User: The target is an ABM domain-containing protein from Kutzneria.

Target sequence: MILTIAEIRVRPGCDEAFVAAHRDGAGRILATPGCRSARLTRSVEDPDRFLVISEWDCPLPHEEHLSGWSAVVGEYLQAPAVVEHHTQVLHHRGEI

Starting antibody Fv, numbered sequentially along each chain: VH: QVQLVQSGAEVKKPGASVKVSCKASGYNVTSSAMHWVRQAPGQGLEWMGRITFKYGKTKYAPRLQDRVTMTRDTSTSTVYMELSSLRSEDTAVYYCASEKGDDEYWGQGTTVTVSS VL: DVVMTQSPLSLPVTLGQPASISCKSSQSVLDSSGISFLNWFQQRPGQSPRRLIYQASKRAPGVPDRFSGSGSGTDFTLKISRVEAEDVGVYYCLQVGPDYELFGQGTRLEIK

Advisor: The structures and binding effects here are model predictions, and experiments might show otherwise.

User: The first trial makes H:K57I and L:S32V. H:K57 lies against the target's E45 and D46, while L:S32 has no consistent contact. What happens?

Advisor: Predicted binding is stronger, so this becomes the working design. H:I57 keeps the lysine's neighbors, and L:V32 reaches L66 (unprefixed residues are the target's). That added hydrophobic contact may help, though neither change is tested alone.

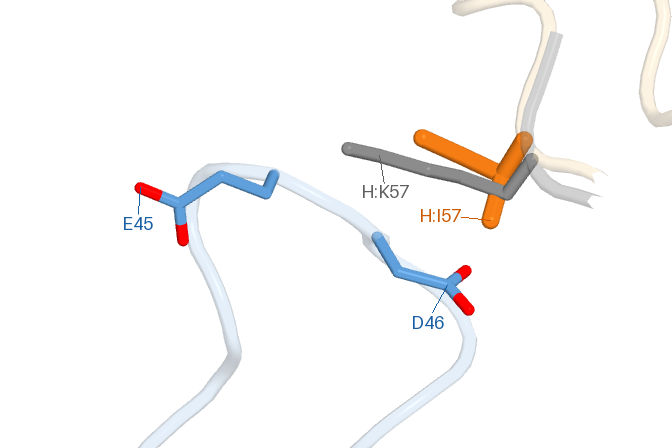
H:K57I beside E45 and D46, with the old side chain gray, the new one orange and target residues blue. Only one of the repeated predictions is pictured each time, with dashes for its possible hydrogen bonds; the description keeps to bonds found in a majority of the models.

User: Next come L:S33N and L:F37Y in CDR-L1. The serine's backbone hydrogen-bonds to S70, and the phenylalanine rests on L77, Q78, A79 and P80.

Advisor: Together they are predicted to be severely damaging, and both are dropped. No reliable bound arrangement emerges, so the contacts offer no explanation.

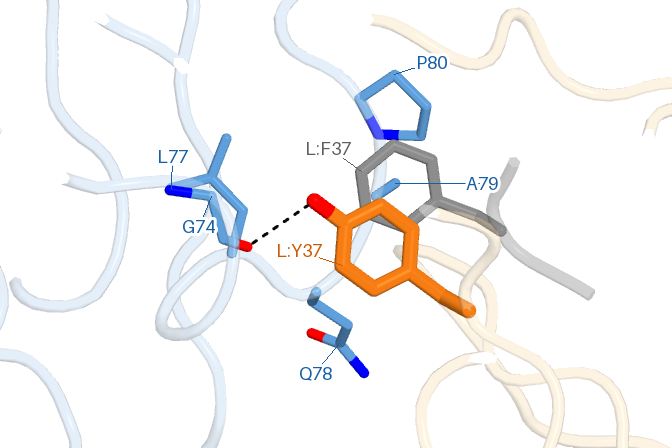
L:F37Y with G74 and L77 through P80.

User: What about H:G101R with L:S33T? The CDR-H3 glycine makes backbone hydrogen bonds to R11 and P12, and the serine has its bond to S70.

Advisor: The pair is predicted to be advantageous and joins the working design. The backbone bonds survive, while H:R101 adds contact with G13 and C14, and L:T33 settles against W69 and S70. Both probably cover more surface without disturbing the backbone.

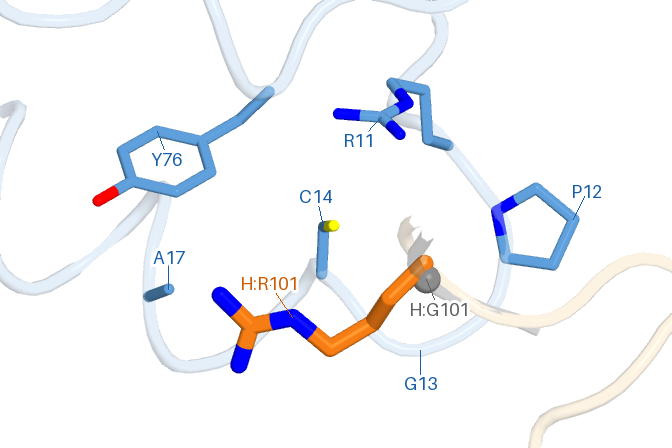
H:G101R among R11 through C14, A17 and Y76.

User: Now take L:T33N with L:F37Y, replacing the threonine on W69 and S70 and the ring on L77 through P80.

Advisor: Predicted binding is far weaker, again without a dependable placement. The same combination fares badly in both backgrounds, so it is left out.

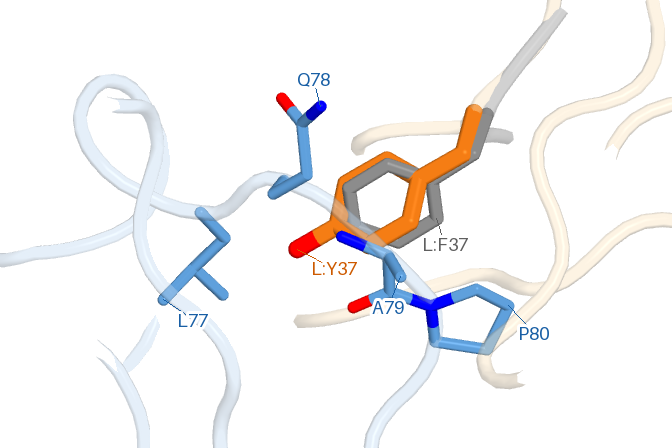
L:F37Y overlaid on the earlier design's pose, beside L77 through P80.

User: Suppose H:A33P, H:R101Y, L:D31E and L:V96Y come together. H:A33 touches P12, H:R101 spans R11 through C14, L:D31 meets P80 and bonds to A81's backbone, and L:V96 touches A79.

Advisor: This variant is expected to be a much weaker binder and is discarded. Its position on the target is uncertain, and no single change can be blamed.

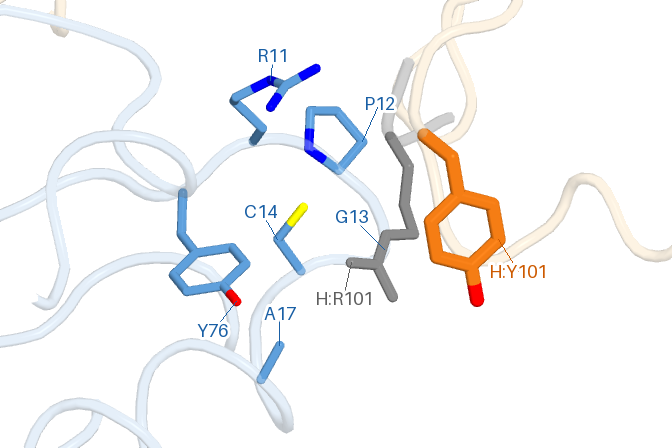
H:R101Y overlaid on the earlier design's pose, near R11 through C14.

User: How do H:R50K and L:V96R fare? H:R50 sits near the similarly charged R9, and L:V96 rests on A79.

Advisor: Predicted binding is weaker, and the working design stands. H:K50 only grazes Q78. L:R96 hydrogen-bonds to Q78 but leaves A79, and L:P98 loses contact with P80. A long, charged side chain may displace close nonpolar packing here.

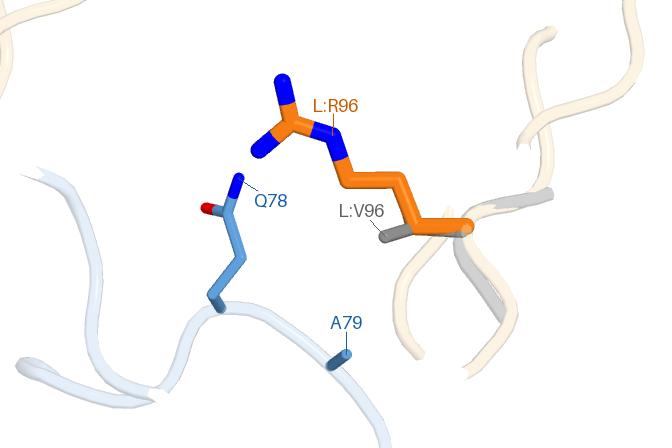
L:V96R beside Q78 and A79.

User: And H:R50Y with L:F37V? These replace the arginine near R9 and the ring over L77 through P80.

Advisor: They are predicted to be highly damaging and are not kept. No convincing complex forms in the model. Valine may be too small to cover that stretch, although the tyrosine could also contribute.

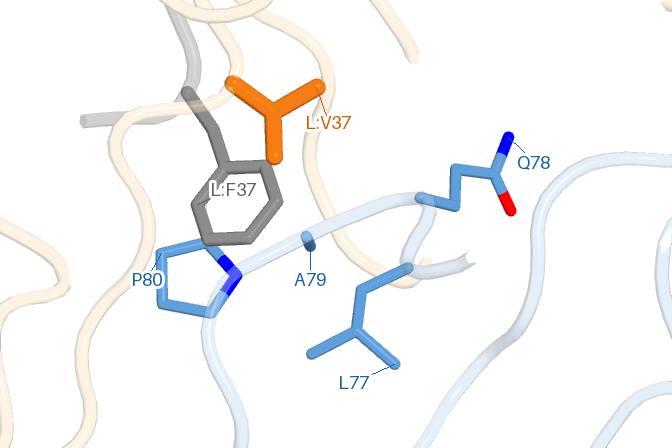
L:F37V facing L77 through P80.

User: Consider H:R101Y with L:T33N. The arginine runs along R11 through C14, and the threonine touches W69 and S70.

Advisor: A weaker binder is expected, so neither stays. Both retain their backbone bonds, and L:N33 keeps the threonine's neighbors. H:Y101 touches C14 but no longer G13, a small difference that may explain only part of the decline.

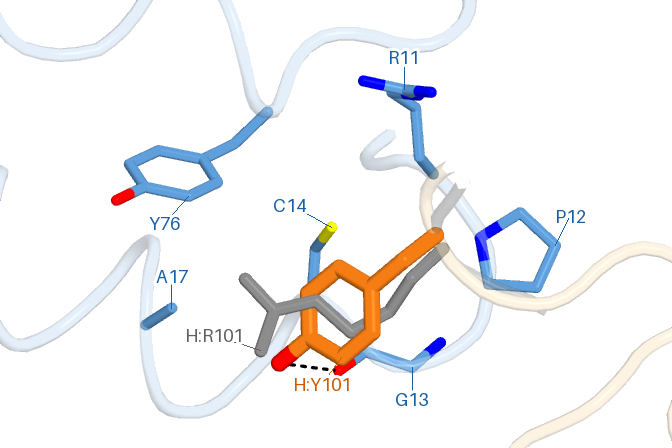
H:R101Y near R11 through C14, A17 and Y76.

User: What if L:F37Y is paired with L:Y54M? L:F37 covers L77 through P80, and the framework residue L:Y54 leans on R11.

Advisor: The combination is predicted to be damaging and is set aside. L:Y37 keeps the ring's contacts and bonds to G74's backbone, but L:M54 leaves R11. Elsewhere, L:Q55 gains a bond to E75's backbone, while L:D31 loses P80 and A81 and L:T33 loses W69. Perhaps the added hydroxyl shifts CDR-L1, costing more than the new bonds return.

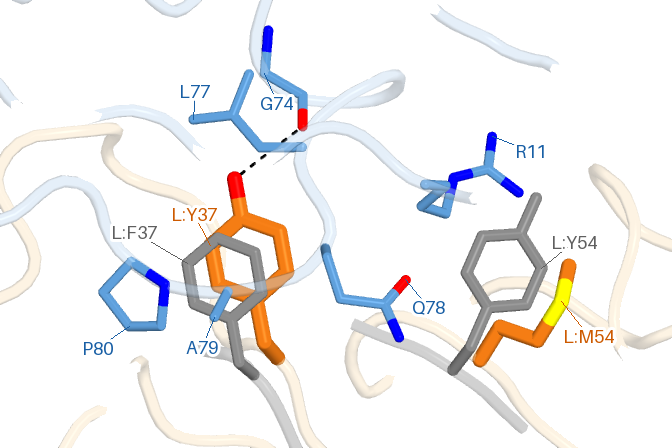
L:F37Y and L:Y54M with R11, G74 and L77 through P80.

User: In CDR-L2, take L:Q55A and L:K58R. The glutamine hydrogen-bonds to the backbones of G74 and L77, and the lysine just brushes E75.

Advisor: Predicted binding is much weaker, and the working design is unchanged. L:R58 lies against E75, but L:A55 makes no lasting contact. Alanine has no amide to reach those backbone groups, which is the likeliest cause.

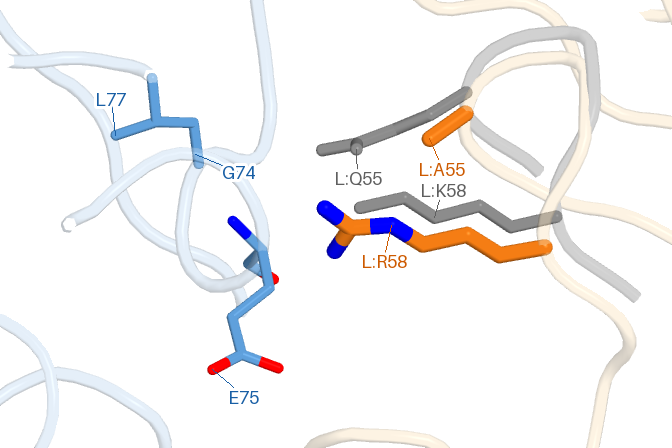
L:Q55A and L:K58R near G74, E75 and L77.

User: What follows from H:R101G and H:D102Q? The arginine covers G13 and C14, and the aspartate forms a salt bridge with R11.

Advisor: This is expected to be a weaker binder and is passed over. Glycine preserves the backbone bonds but gives up the side-chain packing, and H:Q102 bonds to E75 in place of the salt bridge. Either loss could matter.

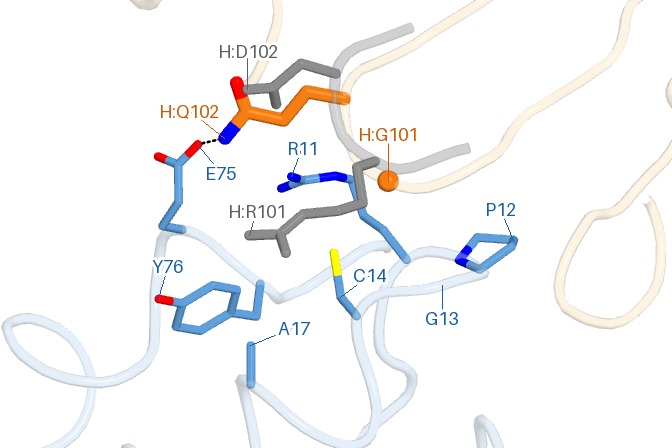
H:R101G and H:D102Q with R11 through C14 and E75.

User: How about L:D31R and L:T33N? The aspartate meets P80 and A81's backbone, and the threonine meets W69 and S70.

Advisor: The effect is predicted to be very damaging, so both are rejected. No trustworthy binding geometry appears. L:N33 is compatible with one in another trial, which casts some suspicion on the bulky, charge-reversing L:R31.

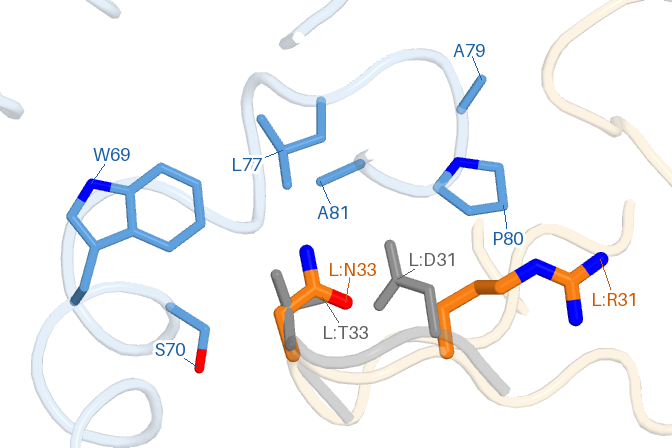
L:T33N and L:D31R near W69, S70, P80 and A81.

User: Next is H:R101Y with L:P98W. The arginine lies along R11 through C14, and the CDR-L3 proline sits on P80 and V82.

Advisor: Predicted binding weakens, and neither is adopted. H:Y101 touches R11, C14 and Y76 and bonds to E75, while L:W98 spreads over E7, I8, R9, R49 and V82. Packing on G13 and P80 disappears, so the original fit may matter more than broader contact.

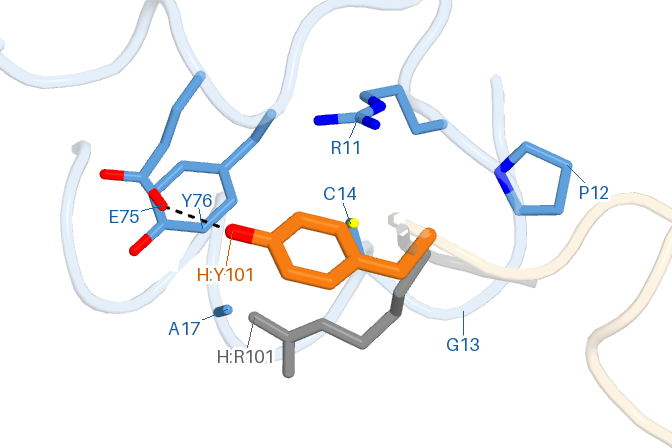
H:R101Y among R11 through C14, E75 and Y76.

User: What do H:D102F and L:D31S do? The first aspartate pairs with R11, and the second contacts P80 and A81's backbone.

Advisor: They are predicted to be tolerated, with binding about the same, so the working design remains. H:F102 lies against R11 and E75, and L:S31 preserves the aspartate's contacts. H:R101 gains a bond to G13's backbone as L:T33 loses packing on S70. Neither negative charge appears essential, although opposing effects could cancel.

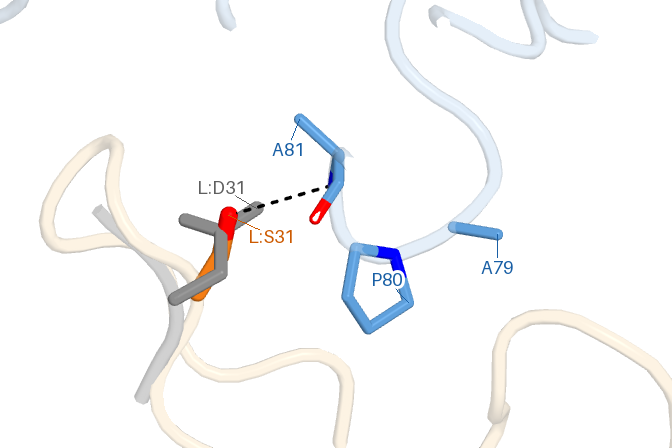
L:D31S beside A79, P80 and A81.

User: Now take H:R101F and L:I35H. The arginine covers G13 and C14, and the isoleucine rests on G74.

Advisor: A far weaker binder is expected, and the pair is dropped. H:F101 keeps the backbone bonds and touches R11, C14 and Y76, but not G13. L:H35 stays on G74 and bonds to S70. The contacts do not explain so large a fall, though a polar ring may suit G74 poorly.

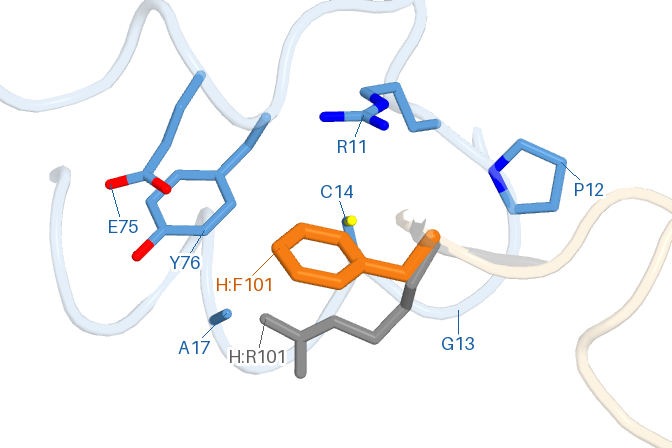
H:R101F with R11 through C14 and Y76.

User: And H:D102F with L:F37N, replacing the salt bridge to R11 and the ring on L77 through P80?

Advisor: Predicted binding falls steeply, with no credible placement, and neither is retained. Since H:D102F is part of a tolerated pair, the likelier cause is swapping L:F37's broad nonpolar face for a small amide.

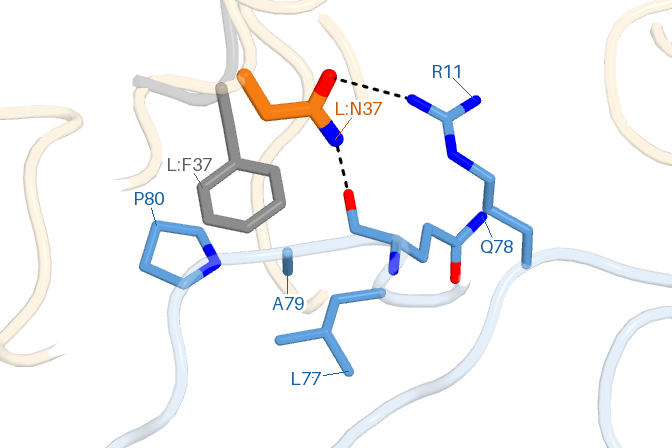
L:F37N with R11 and L77 through P80.

User: Consider H:S31D, H:T52K, H:D102L and L:V29L. H:S31 bonds to G13 backbone to backbone, H:D102 pairs with R11, and neither H:T52 nor L:V29 has a regular target contact.

Advisor: The set is predicted to be advantageous and enters the working design. H:K52 forms salt bridges with D46 and D48, H:L102 lies against R11, and H:D31 keeps the backbone bond. L:L29 stays off the target. H:R101 gains a bond to G13's backbone, L:T33 loses packing on W69 and S70, and L:R51 no longer sits near the similarly charged R11. Matching lysine to the acidic loop is a plausible source of the gain, but no trial isolates it.

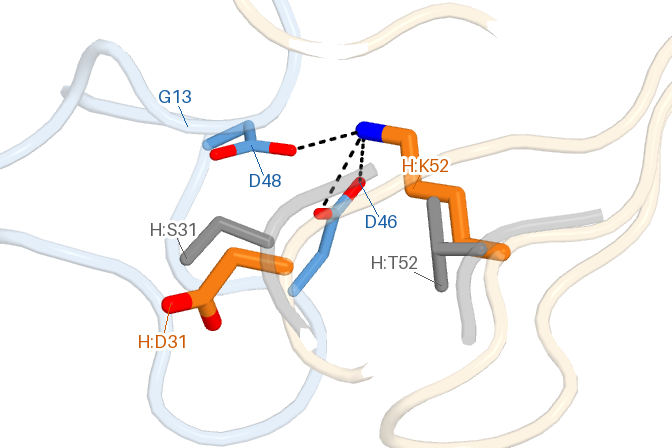
H:S31D and H:T52K with G13, D46 and D48.

User: Which design is best overall, and what does this target want?

Advisor: The best is this latest working design: VH: QVQLVQSGAEVKKPGASVKVSCKASGYNVTDSAMHWVRQAPGQGLEWMGRIKFKYGITKYAPRLQDRVTMTRDTSTSTVYMELSSLRSEDTAVYYCASEKRLDEYWGQGTTVTVSS VL: DVVMTQSPLSLPVTLGQPASISCKSSQSLLDVTGISFLNWFQQRPGQSPRRLIYQASKRAPGVPDRFSGSGSGTDFTLKISRVEAEDVGVYYCLQVGPDYELFGQGTRLEIK

It carries H:S31D, H:T52K, H:K57I, H:G101R, H:D102L, L:V29L, L:S32V and L:S33T. Predicted binding is far stronger than at the start, with moderate confidence in the interface.

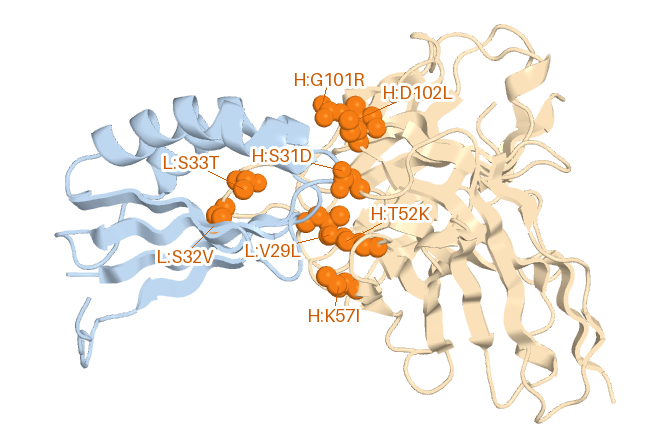
The final complex, with the target pale blue, the binder pale orange and changed side chains as orange spheres.

Along R11 through C14, the predictions favor backbone hydrogen bonds from H:31 and H:101, with arginine at H:101 covering G13 and C14. H:102 can be hydrophobic against R11. At the acidic loop, they favor lysine at H:52 for D46 and D48, with isoleucine at H:57 beside D46.

On the light chain, they favor phenylalanine at L:37 over L77 through P80, and glutamine at L:55 bonding to the G74 and L77 backbones. Around these, they prefer valine at L:32 on L66 and V83, threonine at L:33 by S70, isoleucine at L:35 on G74, proline at L:98 on P80 and V82, and a short polar residue at L:31 for A81's backbone.

Because every change comes with others, individual preferences remain inferences. On that evidence, the predictions favor avoiding replacements for L:F37 or L:Q55, aromatic rings at H:101, asparagine at L:33, and bulkier residues at L:31, L:96 or L:98.